Engineer: The target is archaeal prefoldin subunit beta: MTSELPPQIQNQIAQLQQVQQQVQALSMQKSQIEAMQKESKMALEELERLADDAVIYRSVGELVIKTTKEESVSKLKDREETLSLRLQSISRQEERLTARFKQLQEQIQQALGPRAQ

The starting antibody Fv, numbered sequentially along each chain (H: heavy, L: light, target residues unprefixed), is: VH: QVQLQQSGPRLVRPSQTLSLTCAISGDSVSSTTAGWSWIRQSPSRGLEWLGRTYFRLFWDNDYAVSVKSRITVNPDTSRNQFTLQLNSVTPEDTALYYCARELENEEYGALSYLDYWGQGTLVTVSS VL: QSALTQPASVSGSPGQSITISCTGTSSDGGRIVLVNWYQQHPDKAPKVLLYEASKRPSGVSSRFSGSKSGNTASLTISGLQAEDQADYHCSSLRMGAVTVFGGGTKLTVL

Analyst: Every structure and binding outcome here is a computational prediction, not a measurement.

Engineer: H:Glu107 has a backbone hydrogen bond with Arg86, and L:Arg31 forms salt bridges with Asp78 and Glu81. Is H:Glu107Tyr with L:Arg31Tyr likely to harm binding?

Analyst: Yes, it is predicted to be harmful. The variant cannot be placed reliably on the target. Losing charge pairing may matter, but neither substitution can be blamed alone.

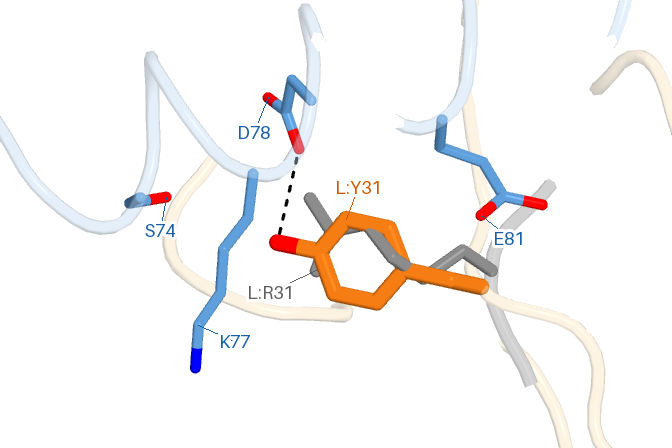
L:Arg31Tyr near Asp78 and Glu81, with the old side chain gray, the new one orange and target residues blue. These views use one predicted model apiece and draw its polar contacts as dashes; the text goes by what most predictions agree on, which may be fewer bonds.

Engineer: L:Ala97 only grazes Arg92. Tell me what L:Ala97Leu does to affinity, together with L:Arg31Thr at that salt-bridging arginine.

Analyst: Predicted affinity is about unchanged. L:Thr31 loses both bridges, while L:Leu97 rests against Leu85 and Ser89, and H:Tyr54 gains a hydrogen bond to Arg92. Gains and losses may cancel.

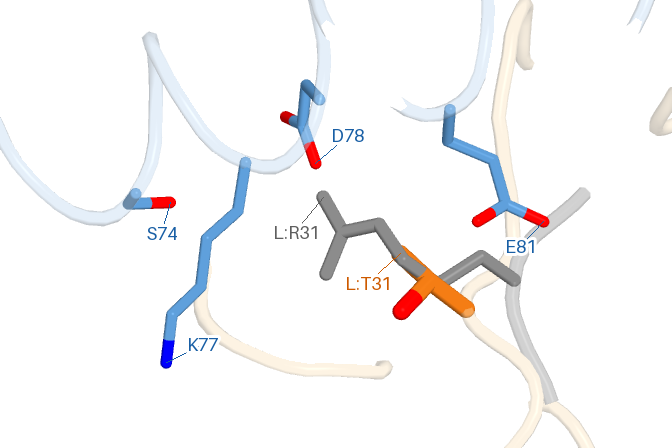
L:Arg31Thr near Asp78 and Glu81.

Engineer: H:Phe58 lies against Arg96, Leu97 and Arg100, and L:Val33 against Glu81 and Leu85. Does a variant with H:Phe58Trp and L:Val33Trp hold on as well as before?

Analyst: No, it is predicted to hold on less well, and its placement is uncertain. A bulky indole may crowd the target, though these predictions cannot say where.

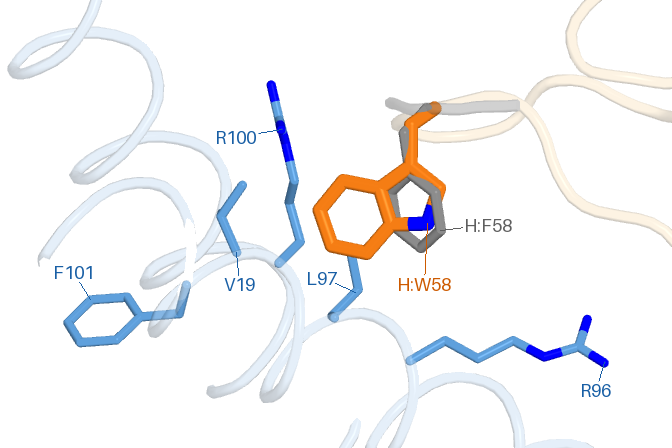
H:Phe58Trp laid onto the reference pose, near Arg96, Leu97 and Arg100.

Engineer: Compare H:Phe58Arg, replacing that same ring, with the reference: which binds more tightly?

Analyst: The reference is predicted to. No dependable pose emerges, but a positive charge beside Arg96 and Arg100 would plausibly be repelled.

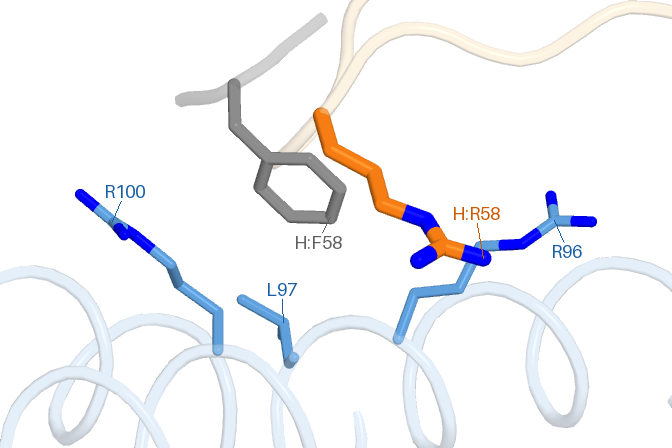
H:Phe58Arg near Arg96, Leu97 and Arg100.

Engineer: H:Gly109 has no consistent target contact. Will the target be bound less tightly after H:Gly109Thr?

Analyst: No, about equally tightly in the model. Threonine only brushes Gln93, probably too little to matter.

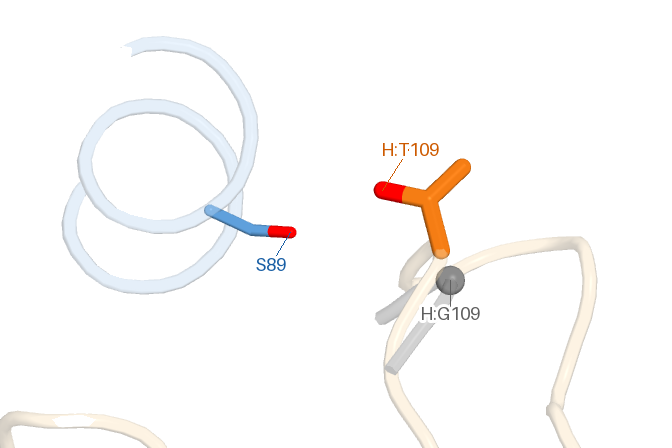
H:Gly109Thr near Ser89.

Engineer: Back at the ring touching Arg96, Leu97 and Arg100, is H:Phe58Leu expected to enhance or reduce affinity?

Analyst: It is expected to enhance it, and this variant becomes the reference. Leucine keeps the Arg96 and Leu97 contacts. H:Tyr54 gains a hydrogen bond to Arg92 and H:Tyr108 reaches Met36 and Leu83, although L:Arg31 loses its Glu81 bridge. Leucine may preserve the nonpolar fit while letting other residues settle against the helices.

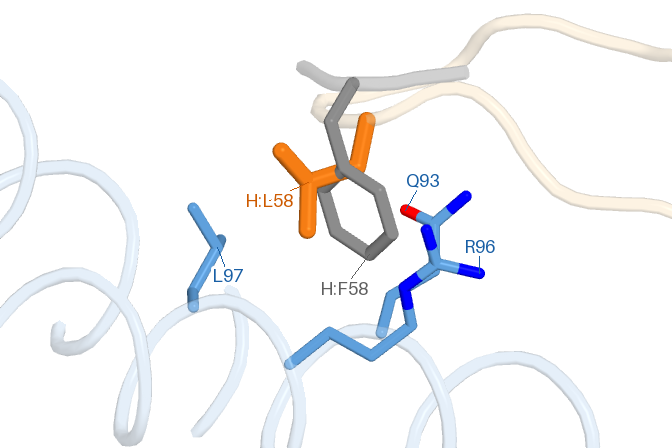
H:Phe58Leu near Gln93, Arg96 and Leu97, with the old binder laid onto the new pose.

Engineer: H:Ala110 scarcely reaches Arg86. Is H:Ala110Leu likely to be harmful?

Analyst: No, a large benefit is predicted, and it is carried forward. Leucine nestles against Leu85 and Arg86, and H:Glu107 gains a salt bridge with Arg79, while H:Tyr108 leaves Met36. The longer side chain probably fills space that alanine leaves empty, burying nonpolar surface.

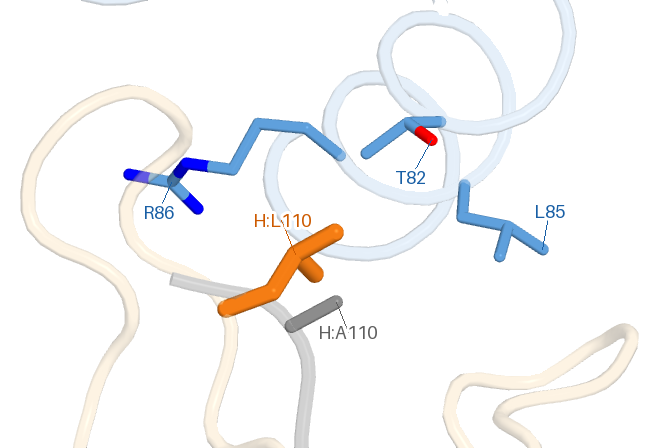
H:Ala110Leu near Thr82, Leu85 and Arg86.

Engineer: L:Val33 now contacts Asp78 and Glu81, and L:Leu34 touches Thr82. What do L:Val33Arg and L:Leu34His do to affinity?

Analyst: They lower predicted affinity sharply. L:Arg33 forms a salt bridge with Glu81 and L:His34 hydrogen-bonds to Thr82, but H:Glu107 and H:Tyr108 lose their bonds to Arg79, and H:Leu57 its bond to Gln22. The new polar contacts may not repay those losses and the cost of shedding water.

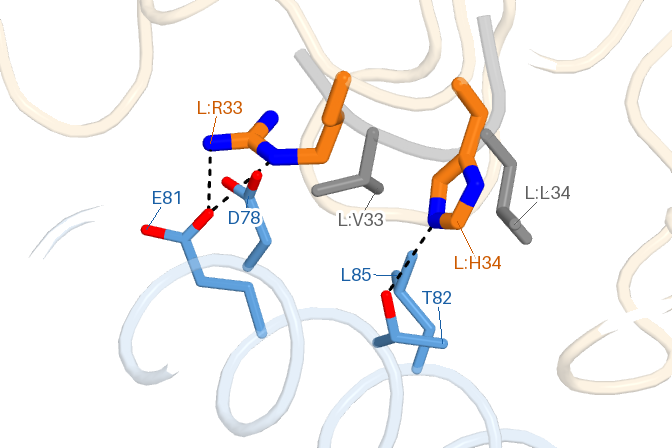
L:Val33Arg and L:Leu34His near Asp78, Glu81 and Thr82.

Engineer: L:Arg94 just skims Leu85. Does the L:Arg94Ile variant still hold on as well?

Analyst: Yes, about as well, by prediction. Isoleucine also only skims Leu85, suggesting that this side chain is peripheral.

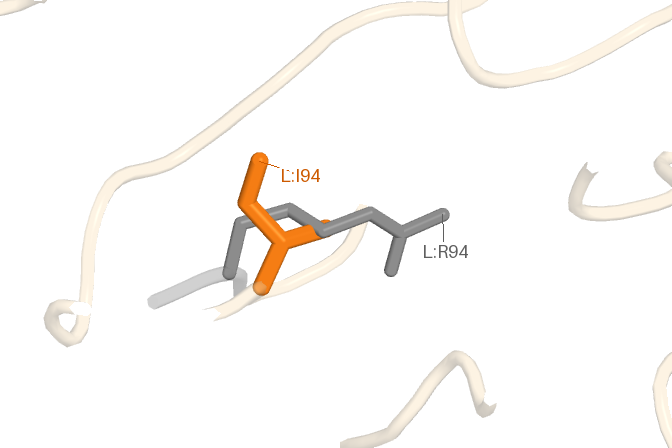
L:Arg94Ile, with no target residue close enough to draw.

Engineer: H:Tyr108 touches Arg79, Thr82 and Leu83, with a hydrogen bond to Arg79 and a backbone one to Arg86, which H:Gly109 grazes. Which binds more tightly, H:Tyr108Phe with H:Gly109Ala or the reference?

Analyst: Neither; their predictions look equivalent. Phenylalanine keeps those contacts except the Arg79 hydrogen bond, and alanine still only grazes Arg86. The hydroxyl seems dispensable.

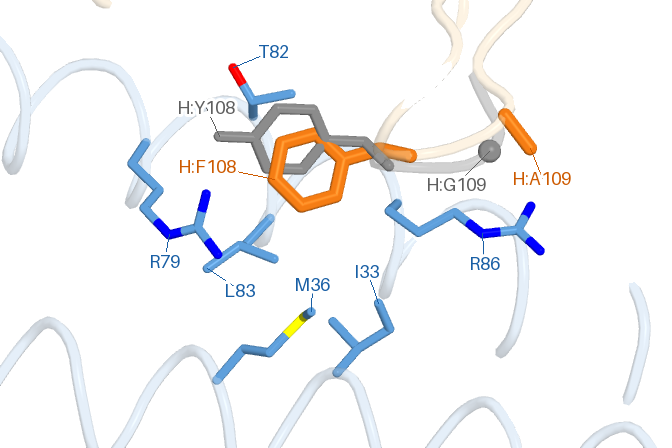
H:Tyr108Phe and H:Gly109Ala near Arg79, Thr82, Leu83 and Arg86.

Engineer: H:Leu58 now rests on Leu97. L:Arg31 hydrogen-bonds to Ser74, bridges to Asp78 and touches Lys77 and Glu81. Will binding be looser after H:Leu58Trp and L:Arg31Tyr?

Analyst: No, it is computed to be about equally tight. Tryptophan spreads across Gln22, Leu26, Gln93 and Leu97. Tyrosine lies along Lys77, Asp78 and Glu81, hydrogen-bonding to Asp78. Broader packing may offset the lost salt bridge.

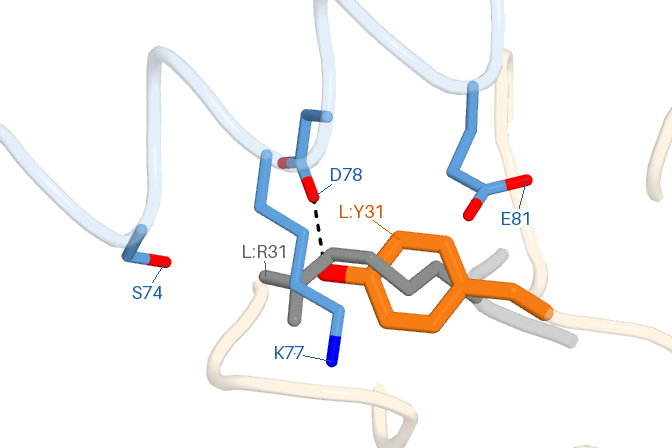
L:Arg31Tyr near Lys77, Asp78 and Glu81.

Engineer: H:Asp60 forms a salt bridge with Arg96, and L:Val33 sits against Asp78 and Glu81. Is H:Asp60Ser with L:Val33His expected to enhance or reduce affinity?

Analyst: It is expected to reduce it greatly, and no trustworthy pose emerges. Removing a charge partner of Arg96, crowding the valine's site, or both could be responsible.

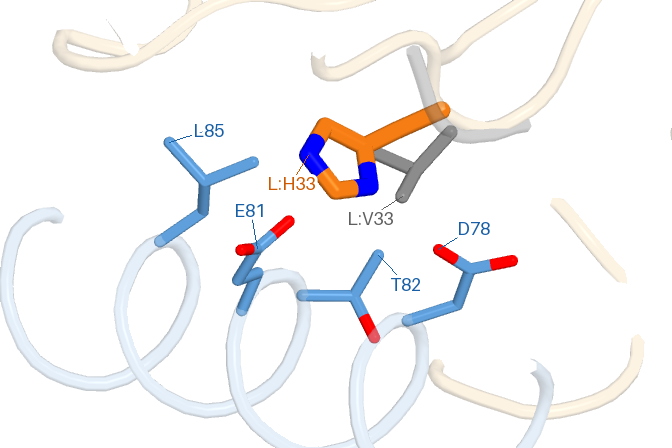
L:Val33His near Asp78, Glu81 and Leu85.

Engineer: H:Leu57 touches Ala25 and Leu26 and has a backbone hydrogen bond with Gln22. L:Met95 brushes Leu85 and Gln88. Is H:Leu57Tyr with L:Met95Ser likely to be harmful?

Analyst: No, the pair is predicted to be beneficial, and both enter the reference. Tyrosine spans Gln22, Leu26 and Leu97, while serine hydrogen-bonds to Gln88. The gain could come from a ring bridging two helices, a small polar group suiting glutamine, or both.

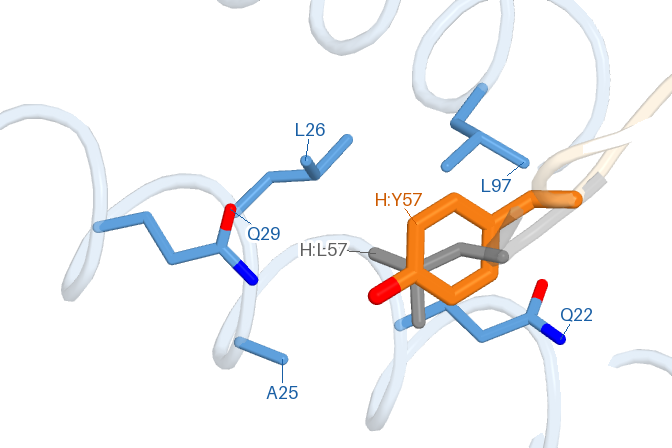
H:Leu57Tyr near Gln22, Leu26 and Leu97.

Engineer: H:Tyr108 still bonds to Arg79 and Arg86 and lies against Thr82 and Leu83. Tell me what H:Tyr108Gln does to affinity.

Analyst: It leaves modelled affinity about unchanged. Glutamine contacts Thr82 and Arg86 without either hydrogen bond, and L:Val33 reaches Thr82. The contacts do not clearly explain this tolerance.

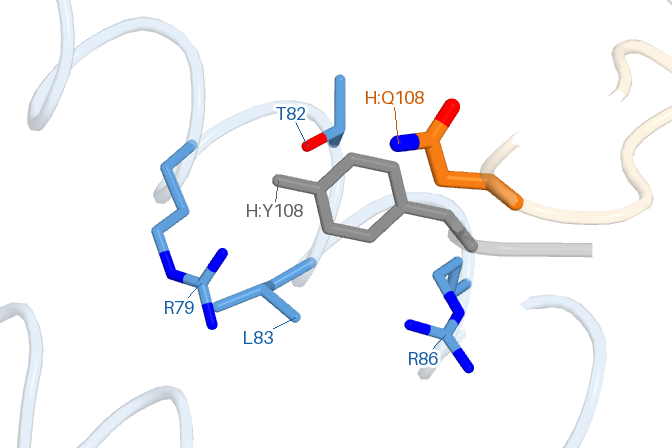
H:Tyr108Gln near Thr82, Leu83 and Arg86.

Engineer: H:Arg56 hardly meets Gln93. Does a variant with H:Arg56Tyr, plus H:Tyr108Phe at the tyrosine just discussed, hold on as well as before?

Analyst: Yes, about as well in the prediction. H:Tyr56 leans on Gln93, and H:Phe108 on Thr82, Leu83 and Arg86, without the Arg79 bond. The extra packing apparently brings little net gain.

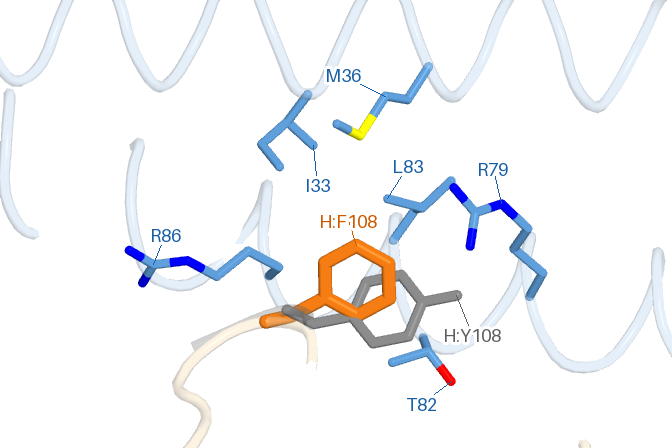
H:Tyr108Phe near Thr82, Leu83 and Arg86.

Engineer: L:Ala97 now has no lasting contact, and H:Tyr108 retains its bonds to Arg79 and Arg86. Compare H:Tyr108Phe plus L:Ala97Leu with the reference: which binds more tightly?

Analyst: The variant is predicted to, and both substitutions are kept. H:Phe108 reaches Ile33 and Met36 as well as Thr82, Leu83 and Arg86, while L:Leu97 covers Leu85 and Ser89. Added nonpolar burial is the likely reason. Each substitution also appears in neutral pairings, so neither earns the credit alone.

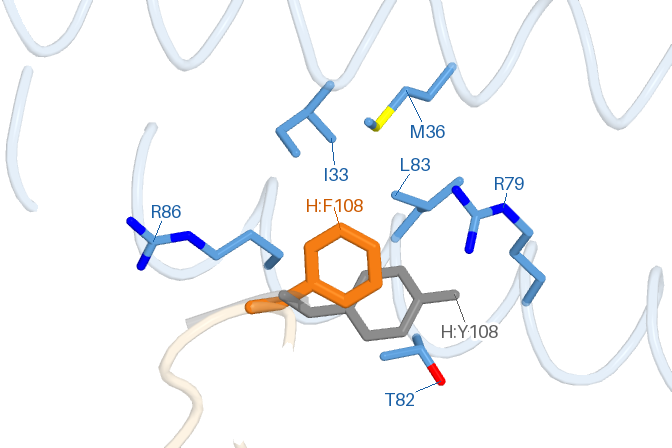
H:Tyr108Phe near Ile33, Met36 and Leu83.

Engineer: Which design is best overall?

Analyst: The one carrying H:Leu57Tyr, H:Phe58Leu, H:Tyr108Phe, H:Ala110Leu, L:Met95Ser and L:Ala97Leu. Its interface is confidently modelled, and its predicted binding is far better than the starting design's.

Its sequence is: VH: QVQLQQSGPRLVRPSQTLSLTCAISGDSVSSTTAGWSWIRQSPSRGLEWLGRTYFRYLWDNDYAVSVKSRITVNPDTSRNQFTLQLNSVTPEDTALYYCARELENEEFGLLSYLDYWGQGTLVTVSS VL: QSALTQPASVSGSPGQSITISCTGTSSDGGRIVLVNWYQQHPDKAPKVLLYEASKRPSGVSSRFSGSKSGNTASLTISGLQAEDQADYHCSSLRSGLVTVFGGGTKLTVL

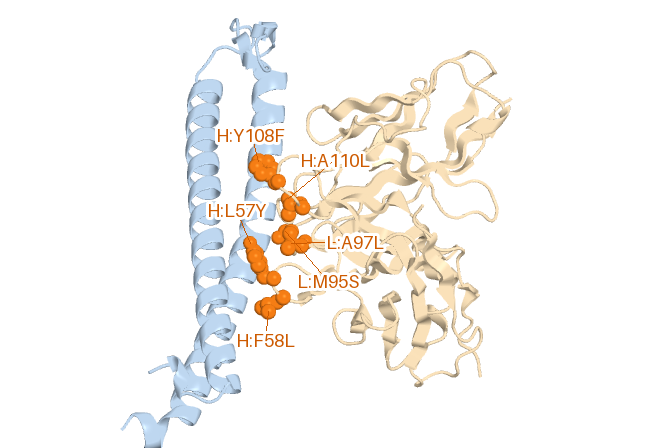
The final complex, with the target pale blue, the binder pale orange and side chains that differ from the start as orange spheres.

Engineer: What does this target want from a binder?

Analyst: The predictions favor nonpolar packing along its helices, flanked by complementary charges. The clearest preferences are leucine at H:110, against Leu85 and Arg86, and at H:58, against Arg96 and Leu97. Aromatic rings at H:57 and H:108, leucine at L:97 and a small hydrogen-bonding residue at L:95 are supported only by paired substitutions, and H:108 also tolerates glutamine.

In the best model, H:Asp60 pairs with Arg92 and Arg96, H:Asp62 with Arg92, and H:Glu107 with Arg79. L:Arg31 and L:Lys68 meet Asp78, though L:Arg31 is replaceable in some combinations.

The predictions disfavor positive charge at H:58. They also argue for keeping L:33 small and H:60 and H:107 acidic, although those positions change only in pairs. An added salt bridge is no assurance of better predicted binding when contacts elsewhere are lost.